A binder for this site on a gammaproteobacterial tRNA (guanine-N(7)-)-methyltransferase faces a mixed chemical problem. It has to cover a helical surface where leucine and isoleucine lie among histidines, while also meeting a lysine-rich loop that offers both charge and exposed backbone.

Target sequence: MLKREVKSFIHARSRTAKKDSETFKEFENKLFFSLKEIKNFDHLFSLNKTNILEIGFGDGKNILHQAINNPEKNFYGLEVYQNGIASTLRQIKLHNLNNIFLIYGDARDFLNKLKKPILDYIFILFPDPWPKKKHWKRRLINKDFLFQAKNSLKNKGQIIIRTDWEDYDKDLAKAFKTYEVTQNYNLLGSLKPLKTKYENKAAQEGRELFTYISDLEN

Starting binder, a 65-residue miniprotein: MSEAETRRAWATRHALYLATVALEDDGYDTDDIIELLEEIGRKNGPEVARLTRALIRLIRRKAAQ

In silico complex, binder last:
């Protein structure tokens, strides 16, 4: 039993890697892009549409929900988790979507390359908290990140960050010190993210969810 | 396709996707998904409303198990 289970696990992982590679090839330079291969972003974005970026979209449940609900808007997903990208691309194909574009790459590198006020919204939902203090430099969001994000936002464009990690919230509060912040999700309308069981469980257990919505103006 | 037919196609895709999330992934709030399905049905005509009601029944049946 144990040896059979191990062989089955290894075989499934090998098949998944081939399936993912085939998916990437099918969508390459259509709805899927490697950041290191993009030289000019101008043709990727539409100035006449609402442009929404989700950084760290994971398995794509939220970005897919948003894209399907808003066919007139463009959605860009940025991620390094290749299995999540491939899974999301397969859902894009299943639903025949043409308004969602997935980018494999580092978030800071992406914002460095973009350098244009083209985004209406940036969503960062439950970013990796790196709970041990020795790893806090790995946290995505700091003052320098917000400065780079501001350069990518249109006038009145907004960043939306949500975490359930209290120590990370302290870092966020410092990074947002000079910016006006709201927590009113109702302003997002049809872009309101899917509610997770974590959000309900946190409320039921008296744990706080920390939300930062800002146009990064000061 | 007409703008109305296009909107109904996207509404149908959205309903089917939300049902998939509710039936296959327990990481999301089922009551939130049902509320979204009800709104989709109300806004997109009788054919979409019939679909969303059927999907809500399936979701509730699974939740009762």
């Amino acid at each position: 039993m144990l040896k059979r289970e191990v062989k089955s696990f290894i075989h499934a992982r090998s098949r998944t890697a081939k399936k993912d590679s085939e998916t990437f090839k099918e969508f390459e330079n259509k709805l899927f892009f490697s950041l290191k291969e993009i030289k000019n972003f101008d043709h990727l974005f539409s100035l006449n549409k609402t442009n929404i970026l989700e950084i760290g979209f994971g398995d794509g449940k939220n970005i897919l929900h948003q894209a399907i609900n808003n066919p007139e808007k463009n959605f860009y997903g940025l991620e390094v988790y290749q299995n999540g990208i491939a899974s999301t691309l397969r859902q894009i194909k299943l639903h025949n979507l043409n308004n969602i574009f997935l980018i494999y790459g580092d978030a800071r590198d992406f914002l460095n390359k973009l350098k244009k006020p083209i985004l209406d919204y940036i969503f960062i939902l439950f970013p990796d908290p790196w709970p041990k203090k020795k790893h806090w430099k790995r946290r995505l969001i700091n003052k320098d990140f917000l400065f780079q994000a501001k350069n990518s936002l249109k006038n009145k464009g907004q960043i939306i960050i949500r975490t359930d990690w209290e120590d990370y919230d302290k870092d966020l509060a410092k990074a947002f010190k000079t910016y006006e912040v709201t927590q009113n999700y109702n302003l997002l309308g049809s872009l309101k993210p899917l509610k997770t069981k974590y959000e309900n469980k946190a409320a039921q257990e008296g744990r706080e969810l920390f939300t930062y919505i800002s146009d990064l103006e000061n | 396709m007409s703008e109305a037919e296009t909107r109904r196609a996207w509404a149908t895709r959205h309903a089917l996707y939300l049902a998939t999330v509710a039936l296959e992934d327990d990481g999301y709030d089922t009551d939130d998904i049902i509320e979204l399905l009800e709104e989709i049905g109300r806004k997109n005509g009788p054919e979409v409303a019939r679909l969303t009601r059927a999907l809500i029944r399936l979701i509730r049946r699974k939740a009762a198990q």

At the start, the binder's first helix lays W10, R13, H14 and Y17 across the target's helical surface. The binder's following loop and the beginning of its second helix run alongside target residues L194 to K197. Nothing here is measured in a lab: every structure is predicted, and every effect is judged from that prediction. Each mutant is compared with the parent sequence, meaning the best design so far.

Q: What happens when the binder takes Y17R and D25T together?

A: The mutant is far less likely to bind, by the model. Y17 lies against target K61, L64, H65, I68 and H95, and D25 forms a salt bridge with K61. Arginine brings positive charge near that lysine while threonine removes a negative partner, so either substitution could be responsible. The mutant has no reliable placement, and the parent stays.

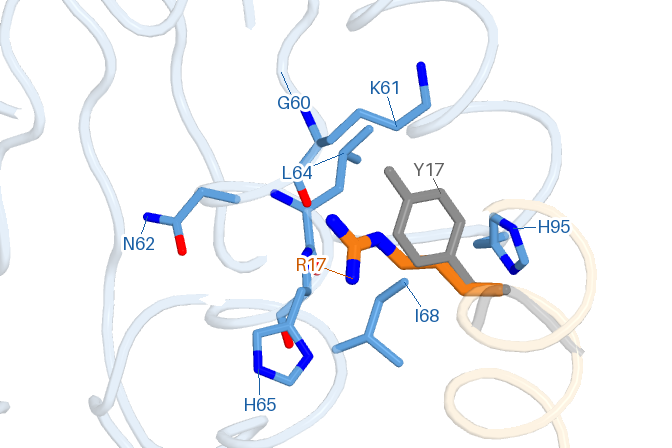
Y17R overlaid on the parent's pose near target K61, L64, H65 and I68, with the old side chain gray, the new one orange and target residues blue. These views use one predicted model apiece and draw its polar contacts as dashes; the discussion ignores those that don't recur across predictions.

Q: How does the pair R13Y and D32L fare?

A: The calculation strongly disfavors it. In the parent, R13 rests against target H95, and D32 hydrogen-bonds to the backbone of target K195. Leucine's side chain cannot make that bond, and tyrosine may fit poorly beside H95, but the uncertain complex cannot separate these explanations. Neither substitution is kept.

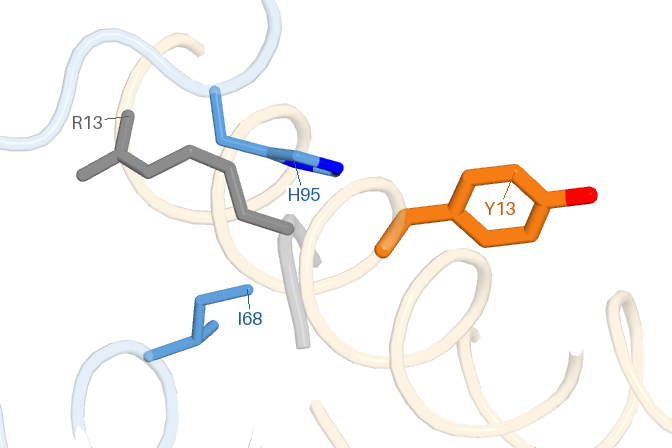
R13Y overlaid on the parent's pose beside target I68 and H95.

Q: What does W10Y do on its own?

A: It is expected to hurt badly, leaving no dependable binding pose, and is dropped. W10 covers a nonpolar patch formed by target I68, P71 and L97. Tyrosine is aromatic too, but its smaller ring and polar hydroxyl probably cover that patch less well.

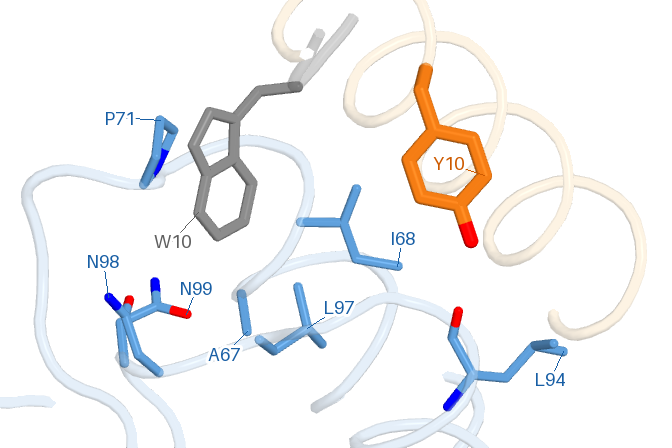
W10Y overlaid on the parent's pose near target I68, P71 and L97.

Q: What follows from Y17S with D32F?

A: Binding becomes much less likely in the model, which cannot settle on a complex. Serine gives up the ring that lies against target L64 and I68, while phenylalanine cannot reproduce D32's hydrogen bond to the target backbone. Either loss could matter, and the parent is unchanged.

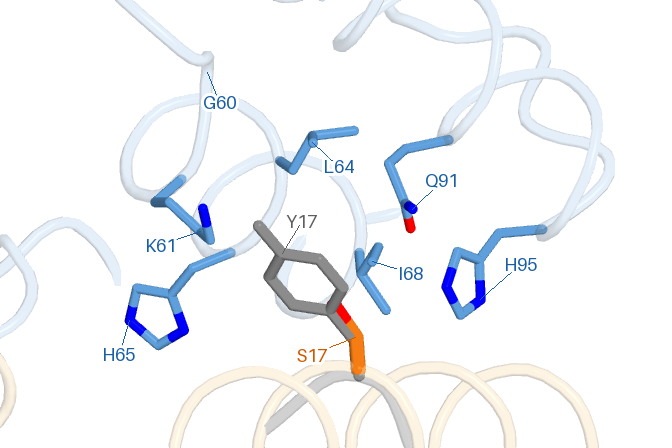
Y17S overlaid on the parent's pose near target K61, L64, H65 and I68.

Q: What if the charge is reversed with D29R?

A: This substitution is heavily disfavored by the calculation and is discarded. D29 holds target K195 through a backbone-to-backbone hydrogen bond and a salt bridge. Arginine plausibly turns attraction into repulsion along this lysine-rich loop, though the mutant's placement is too uncertain to show it.

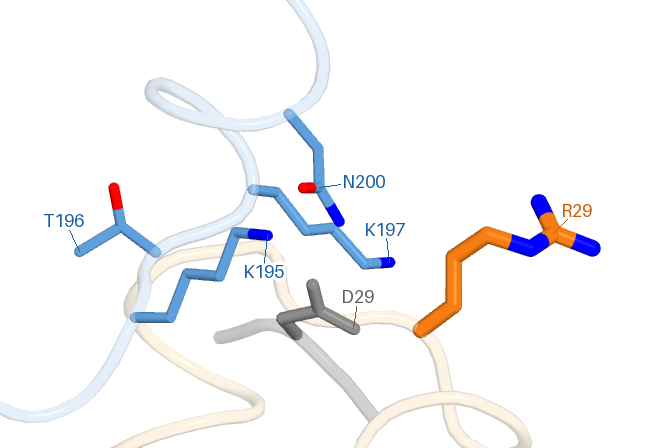
D29R overlaid on the parent's pose beside target K195, T196, K197 and N200.

Q: How do Y17N and Y28F behave together?

A: They are expected to hurt considerably, and both are left behind. Asparagine replaces the broad ring at 17 with a short polar group. Y28, which touches target K61, L194 and T196, loses only its hydroxyl. The first change looks more drastic, but no credible pose emerges and neither is tested alone.

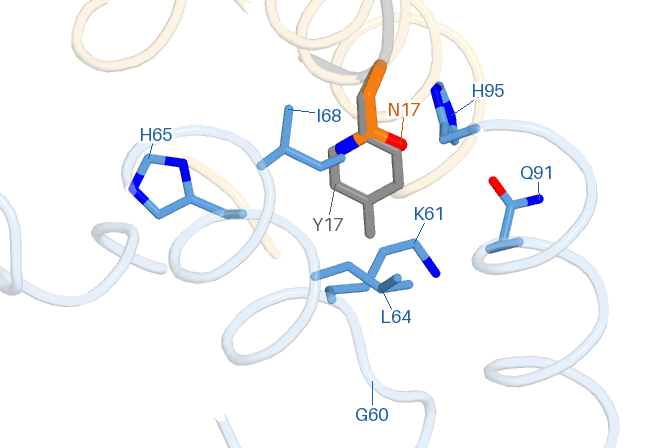
Y17N overlaid on the parent's pose near target K61, L64, I68 and H95.

Q: And Y17K alone?

A: By the model, this mutant is far less likely to bind and has no well-defined position on the target. Lysine probably cannot replace the flat ring against target L64, H65 and I68, and it puts a positive charge near K61. Here the effect belongs to position 17 alone, and the tyrosine stays.

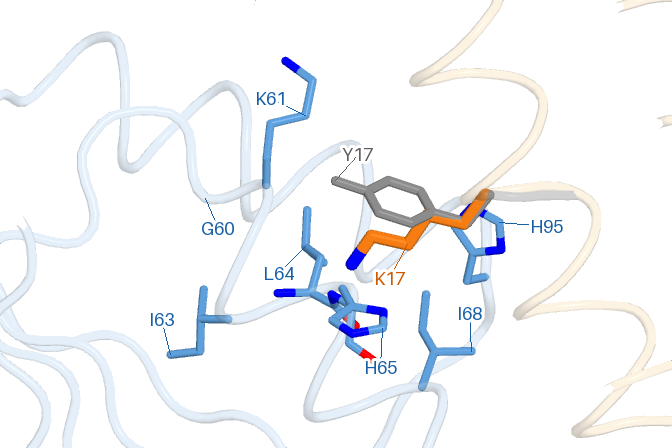
Y17K overlaid on the parent's pose near target K61, L64, H65 and I68.

Q: What comes of D32N?

A: It is expected to help, and the mutant becomes the parent sequence. Like aspartate, asparagine touches target K195 and hydrogen-bonds to its backbone. Elsewhere, binder H14 loses its hydrogen bond to target N69. These contacts do not explain the gain, although they suggest that position 32 can do its job without a charge.

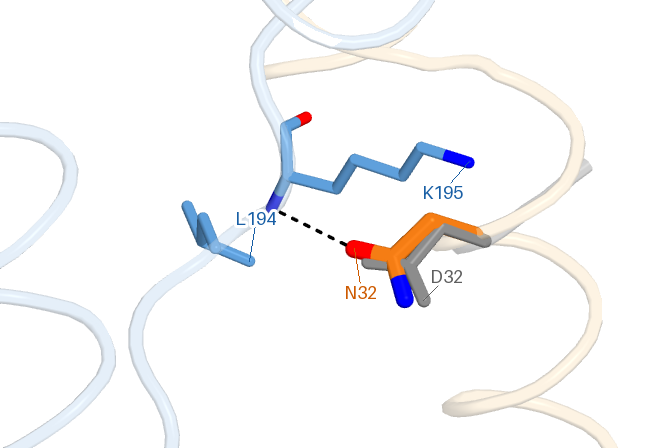
D32N beside target L194 and K195.

Q: What is the effect of lengthening D26E and enlarging Y28W?

A: The calculation strongly disfavors the pair, so it is not carried forward. E26 keeps the backbone hydrogen bond to target K197. W28 retains the contacts with target K61, L194 and T196 and adds K195, while binder D29 gains a hydrogen bond to target N200. The contacts do not account for the decline, a reminder that touching more need not mean fitting better.

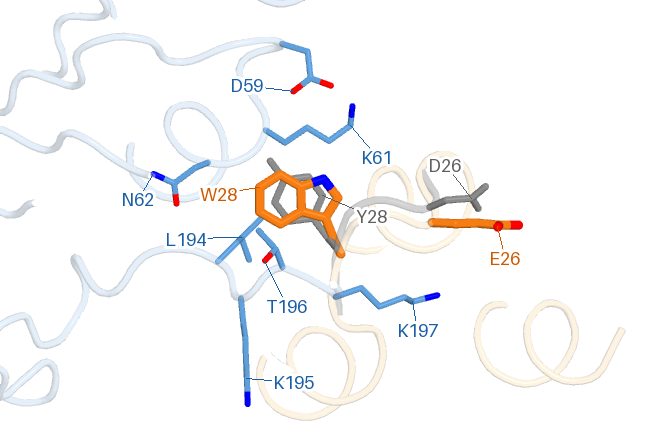
Y28W and D26E near target D59, K61 and L194 to K197.

Q: Where do T30P and I59V lead?

A: This mutant is more likely to bind, by the model, and both substitutions enter the parent sequence. T30 has no lasting contact with the target, whereas P30 leans against K197. Proline may also steady the start of the binder's second helix. Position 59, in the third helix, makes no stable target contact with either side chain, but its contribution cannot be excluded.

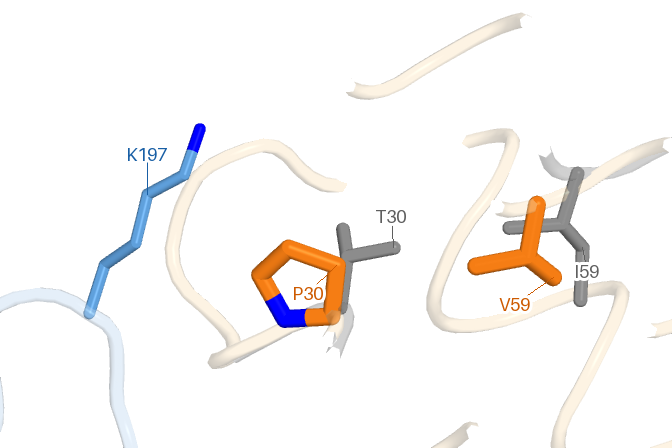
T30P and I59V, with target K197.

Q: What about G27V with P30L?

A: The calculation sees little difference, so the parent stands. V27 preserves glycine's backbone hydrogen bond with target K197 and adds contact with T196, while L30 loses proline's contact with K197. A gain and a loss may cancel, or both may matter little.

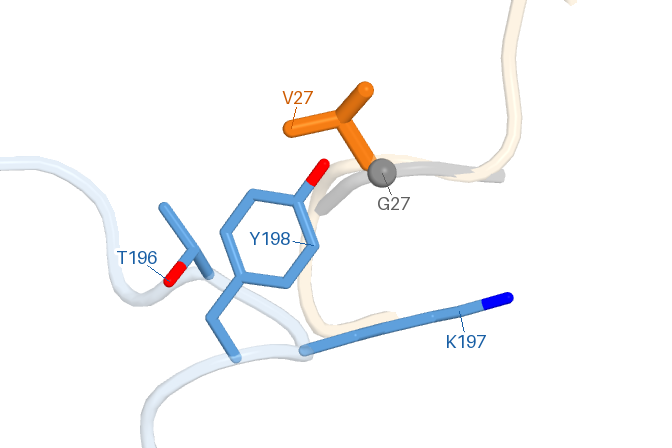
G27V beside target T196, K197 and Y198.

Q: What results from combining R13V and Y17F?

A: The pair is favored by the calculation and gives the new parent sequence. V13 still touches target I68 and H95, without the hydrogen bond R13 now makes to the H95 backbone. F17 gives up tyrosine's hydrogen bond to the K61 backbone but lies against K61, L64, H65, I68 and H95. Elsewhere, binder Y28 gains a hydrogen bond to target D59, and W10 loses contact with I68. Nonpolar side chains may suit this surface better, though the credit cannot be divided.

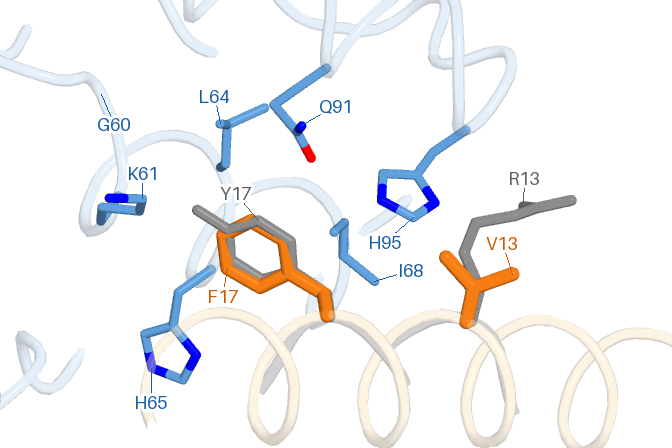
Y17F and R13V near target K61, L64, H65, I68 and H95.

Q: How does the model respond to F17W and L18E?

A: It expects them to hurt greatly and finds no convincing complex, so neither is retained. Tryptophan may be too bulky for the space F17 occupies. L18 only grazes target H65 and L194, but a glutamate there could place a charge in a partly sheltered spot.

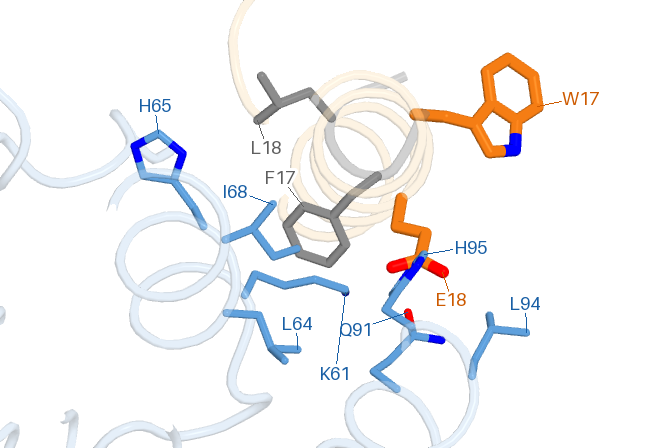
F17W and L18E overlaid on the parent's pose near target K61, L64, H65 and I68.

Q: What does D26Y change?

A: It makes binding far less likely, by the model, and is rejected. D26 now just brushes target K197, so direct contact explains little, and the mutant's pose is unreliable. Aspartate may help shape the binder's loop or complement the nearby lysines.

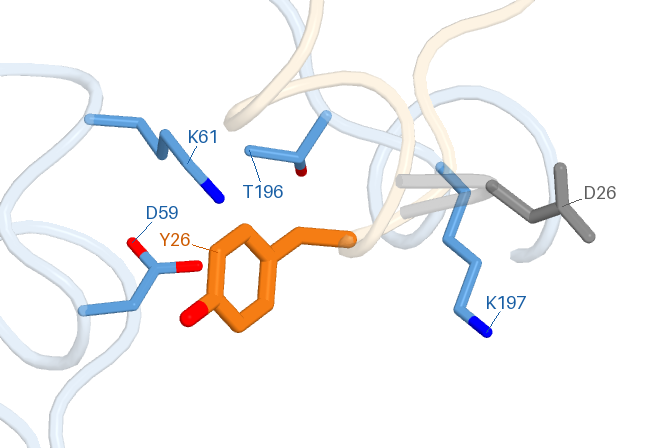
D26Y overlaid on the parent's pose near target K61, T196 and K197.

Q: What happens with A9L and V13R?

A: The calculation disfavors them by a wide margin, with no secure placement, and the parent is kept. A9 has no consistent target contact, while V13 meets target I68 and H95. Earlier parents accommodate R13, so the trouble may lie in the bulkier L9, or in arginine's fit alongside F17.

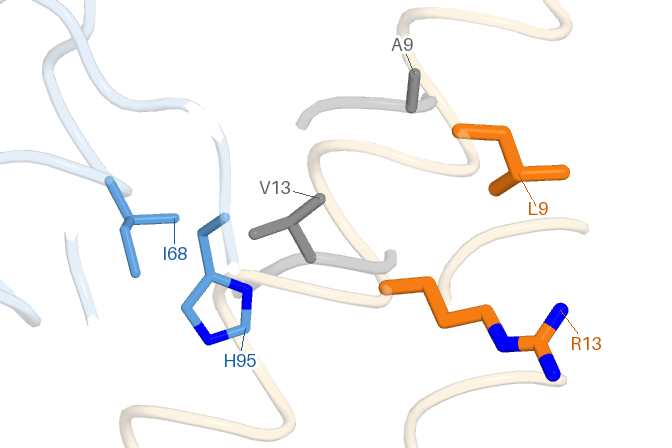
V13R and A9L overlaid on the parent's pose near target I68 and H95.

The best design carries R13V, Y17F, T30P, D32N and I59V. The calculation favors it far above the start and predicts its interface with confidence.

Final sequence: MSEAETRRAWATVHALFLATVALEDDGYDPDNIIELLEEIGRKNGPEVARLTRALIRLVRRKAAQ

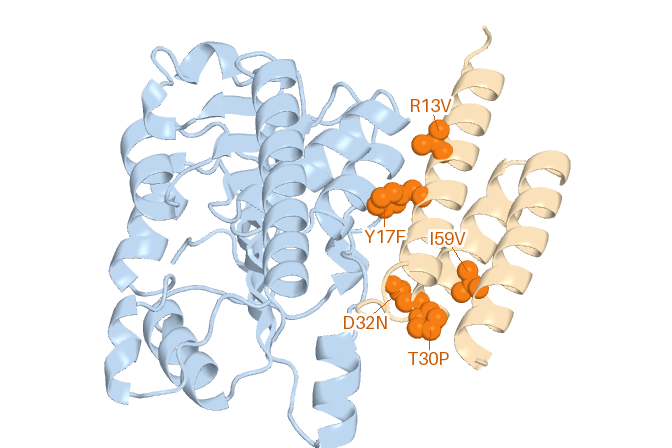
The final complex, with the target pale blue, the binder pale orange and side chains that differ from the start as orange spheres.

On the target's helical surface, the predictions favor nonpolar coverage from the binder: tryptophan at 10 over P71 and L97, and a six-membered aromatic ring at 17 against L64, H65 and I68. Phenylalanine at 17 paired with valine at 13 does best, with binder H14 hydrogen-bonding to target H65 nearby.

Along the target's lysine-rich loop, they favor backbone hydrogen bonds from binder positions 27 and 29 to K197 and K195, and a neutral asparagine at 32. The favored design also has proline at 30, keeps aspartates at 25, 26 and 29, and holds Y28 against target L194 and T196.

The clearest things to avoid, by the model, are tyrosine at 10 or 26, lysine at 17 and arginine at 29. Other polar replacements at 17, tryptophan at 17 or 28, and nonpolar side chains at 32 are also suspect, though each is disfavored only in combination with another substitution.